# Tuning a minibinder against an Actinomycetes SpoU rRNA methylase

The surface in question, on a SpoU rRNA methylase from Actinomycetes, was mostly helical, with a short loop and the end of the chain at its edges. It mixed charged, polar and hydrophobic side chains.

Target sequence: MAEPEPNEPSLASRLRLAVVRLNRRLRAQRTNSSVTLTQVSALSALRKCGPLTPGELAAKEGVQPPSMTRVIAALEDYGFVSRRPHPTDGRQAIVELTEQGTAYLRAEVSAREAWLDSRLAELDDDDRELLARAAEIIDRMAGQ

Starting 64-residue minibinder: DDDDDENQLILFLFFILAIIAKARGDEDRFDRTHVSFRRFTNAVGIEGDEYKDTHYLFIVFYLD

Modelled complex:
Amino acid sequence: MAEPEPNEPSLASRLRLAVVRLNRRLRAQRTNSSVTLTQVSALSALRKCGPLTPGELAAKEGVQPPSMTRVIAALEDYGFVSRRPHPTDGRQAIVELTEQGTAYLRAEVSAREAWLDSRLAELDDDDRELLARAAEIIDRMAGQ
Amino acid sequence: DDDDDENQLILFLFFILAIIAKARGDEDRFDRTHVSFRRFTNAVGIEGDEYKDTHYLFIVFYLD
């Protein structure tokens, strides 16, 4: 049983801040700042879940249906999603990713990975190995 | 300032809960955590970097 260190941030606090700061830098590597976080989130949900109705997408994203209607319209204007008739209810549409929408998401992933790879390349081998071991420990702590 | 502190703690809770649900492969809990996060932040009107950081975390996990 270890005594807490007075006047120092706990390891938990330091890890929280480090993770949040790293995530913020990854967020800054977005390929097209005209596409809002809400718009990217909707695209990501479609990639993960497959085609969805606007109501299902609104529910997945925790937003009101009129807000999602505007998001979908913007994504259609970008060419990132398309609509097709619902298979059993002709009054509804199914929203799905286009090839352009899929490519946009791949570009987002690639940009953040390229930034991170660059930062890792600036470190010496010992620090990179330390980070690799830290990543394994963090995976175990998260309940793998 | 007190409201900001409470909001930061709540946002950090969502951040941690998302990480745990993803690590356990608990898709239902991950989805519910995401919806709860969006509903809470929309109802309170939370904006700023902490909100964006947590929102982006959910996006990253969907892309993985």

Every structure and outcome here was computed rather than measured, with effects judged by comparing predicted interfaces. In each round, a script made substitutions in the baseline, meaning the best design up to then. The starting design could not be placed on the target with confidence.

## Round 1: D49E, K52E, Y62R

With D49E, K52E and Y62R, the design ranked far better and became the baseline. A defined pose emerged, with all three helix 3 positions engaged. Binder Glu49 and Glu52 formed salt bridges to target Arg27, while binder Arg62 paired with target Glu61 and hydrogen-bonded to Ser44 and the Ser41 backbone. Charge matching probably helped, though no single substitution could be credited.

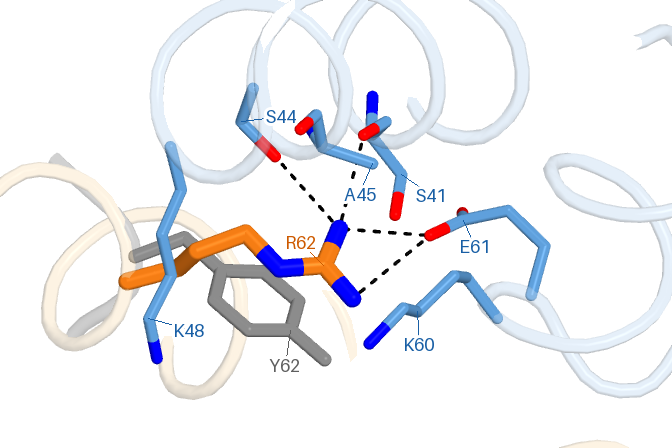
Y62R near target Ser41, Ser44 and Glu61, with the old side chain gray, the new one orange and target residues blue. Only one of the repeated predictions is pictured each time, with dashes for its possible hydrogen bonds; only those that persist from model to model count as bonds in the text.

## Round 2: F12L, R38L, L63R

F12L, R38L and L63R underperformed badly in silico and were dropped. Binder Phe12 had rested on target Arg16 and Val20, binder Arg38 had paired with target Glu61, and binder Leu63 had lain against target Ser44, Arg47 and Leu105. No reliable pose remained. Lost aromatic surface, a missing salt bridge or repulsion from Arg47 could each have contributed.

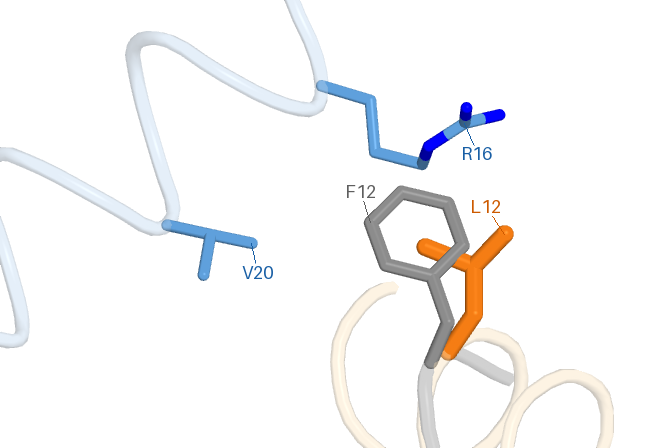
F12L overlaid on the earlier pose, beside target Arg16 and Val20.

## Round 3: D53L

The modelled interface deteriorated sharply with D53L, which was discarded. In helix 3, binder Asp53 had formed salt bridges with target Arg24 and Arg27. The pose shifted, leaving leucine against target Val19, Leu22, Asn23 and Leu26, and binder Glu49 also lost its pairing with Arg27. The new hydrophobic contact apparently could not replace those charge pairs.

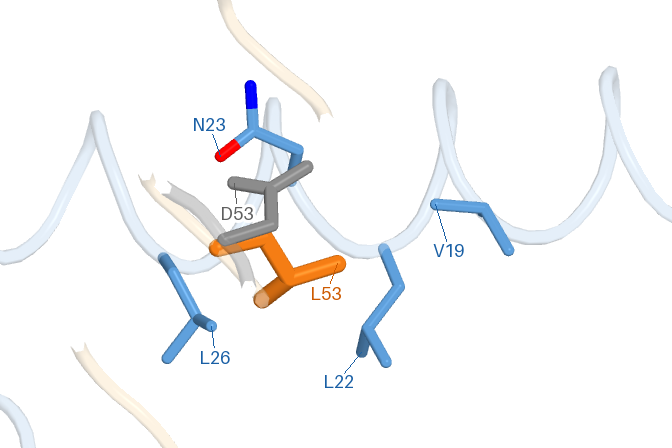
D53L with the old binder overlaid on the new pose, beside target Val19, Leu22, Asn23 and Leu26.

## Round 4: D31L

D31L ranked far worse, so the baseline stood. Binder Asp31, in helix 2, had only grazed target Lys48 and Lys60, and leucine found no stable partner. Packing elsewhere saw both gains and losses. An acid may have suited the nearby lysines, but such light contact hardly explained so large a drop.

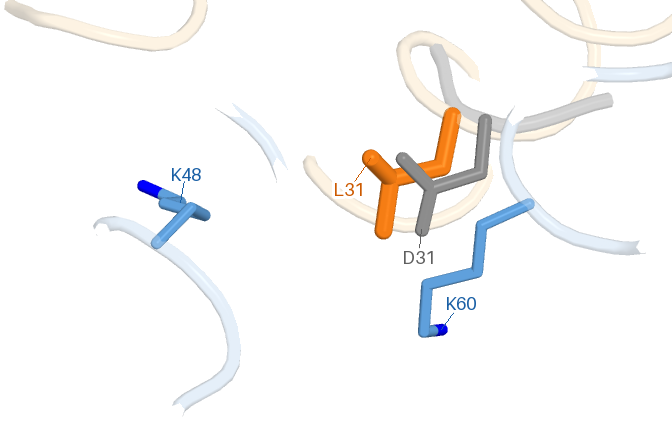
D31L near target Lys48 and Lys60.

## Round 5: E27D, H34Y, V35I

Together, E27D, H34Y and V35I left the ranking essentially unchanged and were not kept. Binder Tyr34 retained histidine's contact with target Glu61 and added hydrogen bonds to it and Ser41. Binder Ile35 only brushed target Gly62, where valine had packed, and binder position 27 stayed marginal. Elsewhere, binder Asp31 gained a salt bridge to target Lys48. Gains and losses may have cancelled.

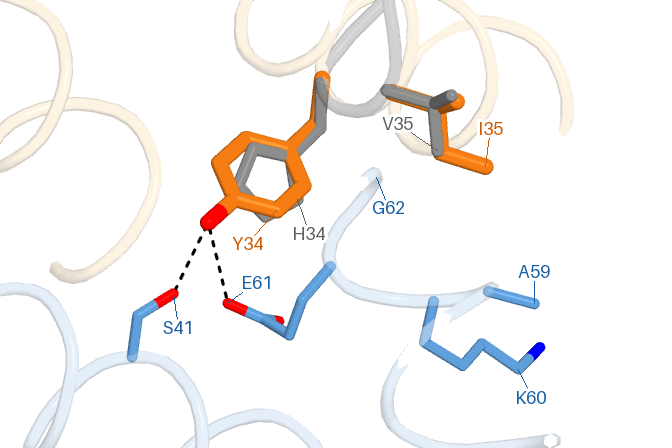
H34Y and V35I near target Ser41, Glu61 and Gly62.

## Round 6: L9E

L9E improved the modelled interface and was carried forward. Neither side chain at this helix 1 position touched the target consistently. Binder Asp31 picked up the salt bridge to target Lys48, but that had also appeared in round 5 without a net benefit. Extra negative charge near a basic surface was a possible cause, although the contacts did not settle it.

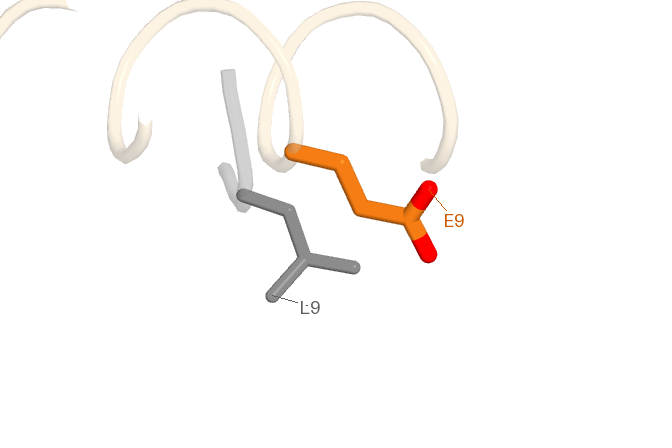
L9E, with no target residue close enough to draw.

## Round 7: N42V

The N42V variant ranked far worse and was set aside. Binder Asn42, in helix 2, had skimmed target Gly62 and Val63, whereas valine made no lasting contact. Binder Asp31 lost its bridge to target Lys48, while binder Asp64 gained one to target Arg112. Branched valine may have fitted the helix poorly, but the size of the loss went unexplained.

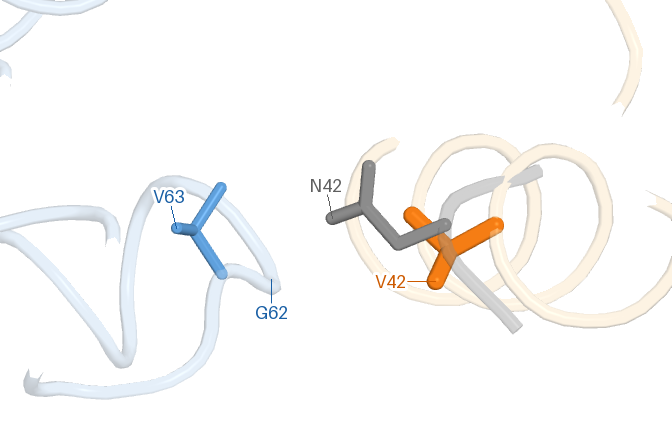
N42V beside target Gly62 and Val63.

## Round 8: A23K

A23K underperformed the baseline in silico and was not retained. In helix 1, binder Lys23 kept alanine's contact with target Ala142 and added a salt bridge to Asp139. However, target Lys48 lost its pairing with binder Asp31 and sat near the like charge of binder Lys22. Those changes may have outweighed the new bridge.

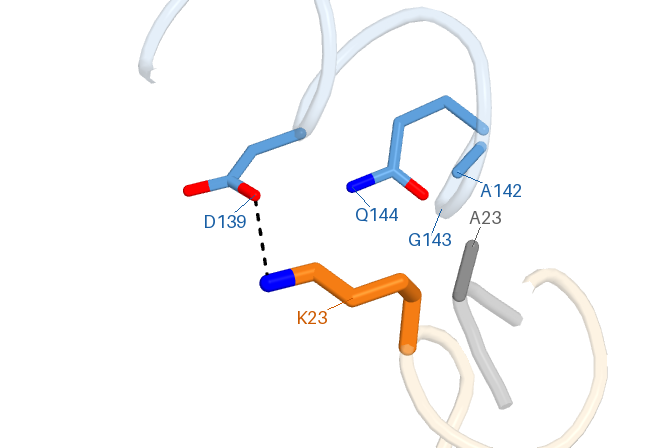
A23K near target Asp139, Ala142, Gly143 and Gln144.

## Round 9: H34L, D53N, R62D

Combining H34L, D53N and R62D ranked far worse, leaving the baseline in place. The binder no longer had a dependable placement. Its His34 and Arg62 had both contacted target Glu61, which an aspartate at binder position 62 would be expected to repel. Binder Asn53 also lacked the charge that had paired with target Arg24 and Arg27. These effects could not be separated.

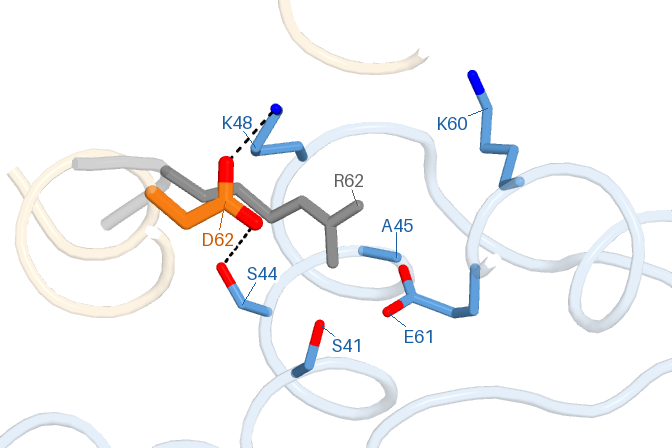
R62D with target Ser41, Ser44, Lys48 and Glu61.

## Round 10: Q8E, E9L, R62K

Under Q8E, E9L and R62K, the modelled interface deteriorated greatly, and none was kept. Binder Lys62 still paired with target Glu61, but lost arginine's hydrogen bond to Ser44 and contact with Ala45 while adding a bond to Ser41. Binder positions 8 and 9 had no stable partners before or after. Because E9L undid an earlier gain, lysine could not take sole blame.

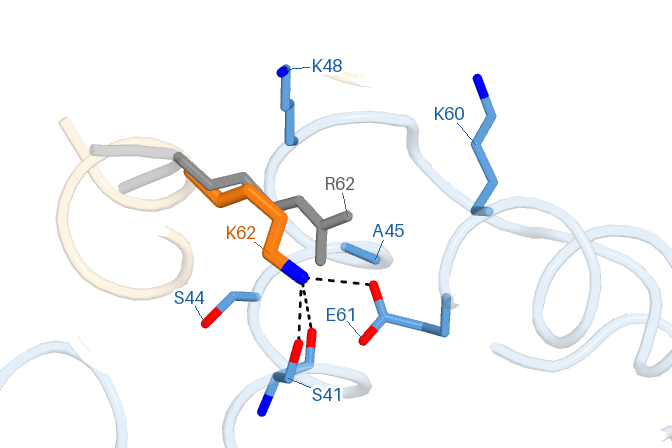
R62K with target Ser41, Ser44, Ala45 and Glu61.

## Round 11: D53Q

D53Q underperformed by a wide margin in silico and was rejected. Binder Gln53 preserved the backbone hydrogen bond to target Asn23 but not the salt bridges to Arg24 and Arg27. Binder Glu49 switched from target Arg27 to Arg24. Taken with D53L, this suggested that the position needed negative charge and that polarity alone was insufficient.

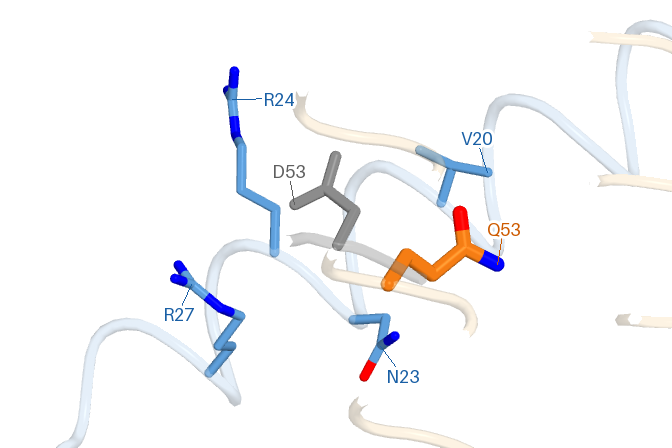
D53Q beside target Asn23, Arg24 and Arg27.

## Round 12: H34F

H34F ranked better and entered the baseline. Like histidine, the phenylalanine in helix 2 lay against target Glu61, and binder His55 gained a hydrogen bond to target Ser41. The larger, nonpolar ring may have covered the glutamate's carbon chain more snugly. Tyrosine and leucine had been tried here only alongside other substitutions, so neither offered a clean comparison.

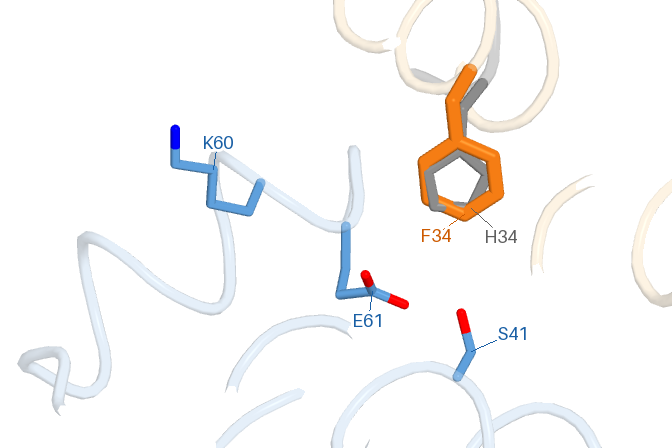
H34F near target Ser41, Lys60 and Glu61.

## Round 13: H55L

The ranking held about level with H55L, and the baseline kept histidine. In helix 3, binder Leu55 maintained contact with target Leu37 but gave up histidine's packing and hydrogen bond with Ser41. That bond therefore seemed dispensable, making it an unlikely explanation for the previous round's gain.

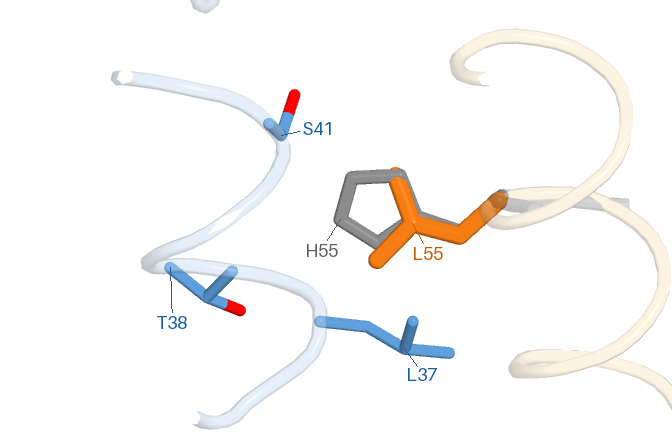
H55L beside target Leu37, Thr38 and Ser41.

## Round 14: V35A, R39L, E52R, Y56K

A variant carrying V35A, R39L, E52R and Y56K ranked far worse and was discarded. Binder Val35 and Arg39 had covered target Gly62, while binder Glu52 and Tyr56 had met target Arg27 and Leu37. Afterwards, no trustworthy pose was found. Placing positive side chains beside Arg27, at the cost of a salt bridge, was a plausible but unisolated cause.

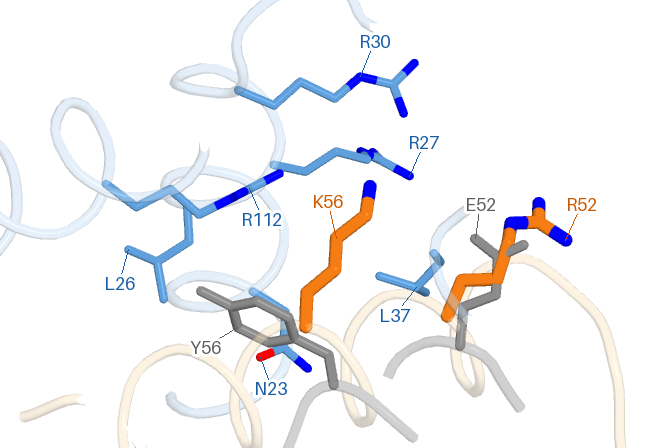
Y56K and E52R with target Leu26, Arg27, Arg30 and Leu37.

## Round 15: N42G, H55L, Y56F, V60A

N42G, H55L, Y56F and V60A outperformed the baseline in silico, and all were adopted. Binder Phe56 lost tyrosine's hydrogen bond to the target Leu26 backbone, but kept its packing with Leu26, Arg27 and Leu37 and added Asn23 and Arg112. Binder Ala60 touched Arg112 more lightly than valine had. Binder Leu55 again held only target Leu37, and binder Gly42 lost asparagine's faint loop contact. Broader aromatic packing may have helped, but only H55L had been tested alone.

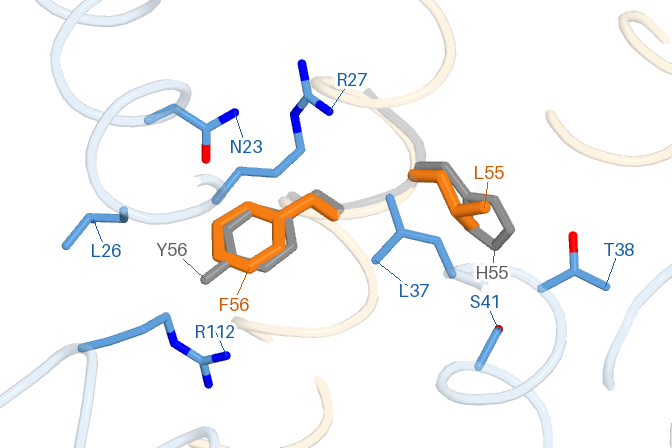
Y56F and H55L among target Asn23, Leu26, Arg27, Leu37 and Arg112.

## Round 16: D28E

D28E made no appreciable difference to the ranking and was left out. Neither acid at this helix 2 position engaged the target steadily. A salt bridge between binder Glu9 and target Arg16, present in the baseline by then, disappeared, suggesting that it contributed little.

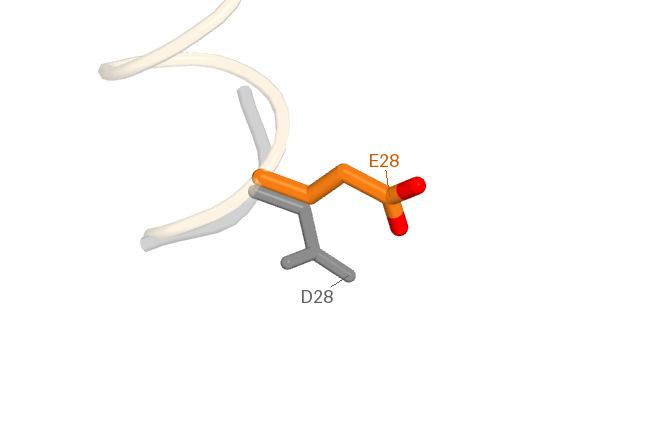
D28E, with no target residue near enough to show.

## Round 17: I19L, E50D, F56Q, R62H

The modelled interface deteriorated severely after I19L, E50D, F56Q and R62H, so the baseline stayed. The variant had no well-defined pose. Binder Ile19 and Glu50 had been peripheral, whereas binder Phe56 had nestled by target Leu26 and Leu37, and binder Arg62 had bridged to target Glu61. Losing that ring and that charge seemed the likeliest causes, though neither was isolated.

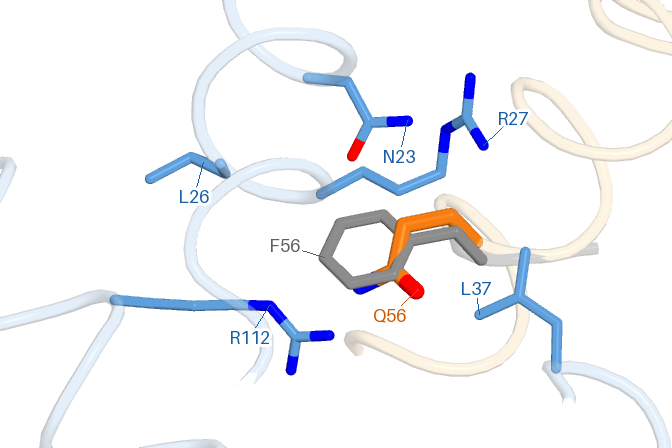
F56Q with target Asn23, Leu26, Arg27, Leu37 and Arg112.

## Round 18: E9W, F15M, D53L, I59Y

E9W, F15M, D53L and I59Y ranked far worse and were not adopted. Binder Tyr59 kept isoleucine's contacts and added hydrogen bonds to target Arg30 and Glu108. However, binder Trp9 and Leu53 merely lay against target arginines that the acids had paired with, and binder Met15 lost phenylalanine's hold on target Val19 and Val20. D53L, already damaging alone, probably contributed.

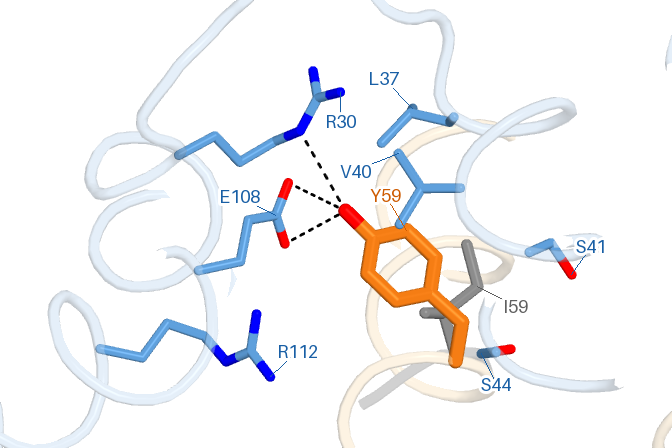
I59Y near target Arg30, Leu37, Val40, Ser41 and Glu108.

## The resulting design and what the predictions favored

The best design came from round 15 and ranked far better than the start, with a confidently predicted interface. It carried L9E, H34F, N42G, D49E, K52E, H55L, Y56F, V60A and Y62R.

Final sequence: DDDDDENQEILFLFFILAIIAKARGDEDRFDRTFVSFRRFTGAVGIEGEEYEDTLFLFIAFRLD

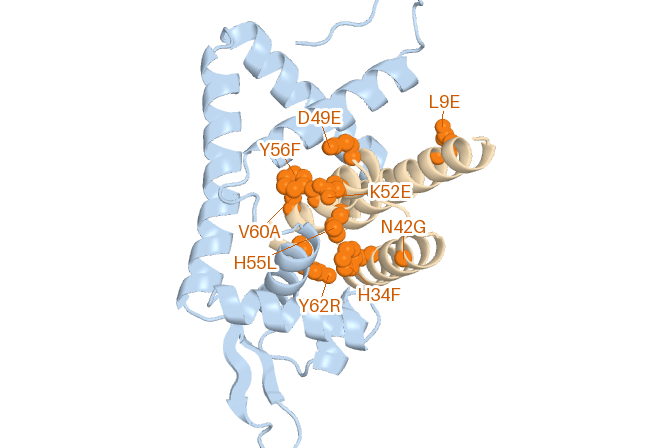
The final complex, with the target pale blue, the binder pale orange and side chains that differ from the start as orange spheres.

The predictions favored a helix 3 with matched charges on either side of a hydrophobic middle. The clearest requirement was binder Asp53 facing target Arg24 and Arg27, accompanied by binder Glu49 and Glu52. At the other end, binder Arg62 and helix 2's Arg38 paired with target Glu61, though their support came only from combined substitutions.

Between those sites, the favored design placed aromatic Phe56 and aliphatic Leu55 and Ile59 around target Leu37, with binder Leu63 reaching target Leu105 and Val109. Binder Phe12 and Phe15 covered the area around target Val20. Single substitutions supported phenylalanine at binder position 34 and acids over leucine at positions 9 and 31.

The predictions disfavored neutral replacements for binder Asp53, valine at position 42 and lysine at position 23. They also went against combinations that replaced binder Arg62, removed the ring at position 56 or set positive charge against target Arg27. An added hydrogen bond or salt bridge did not reliably improve the modelled interface when existing contacts were lost along the way.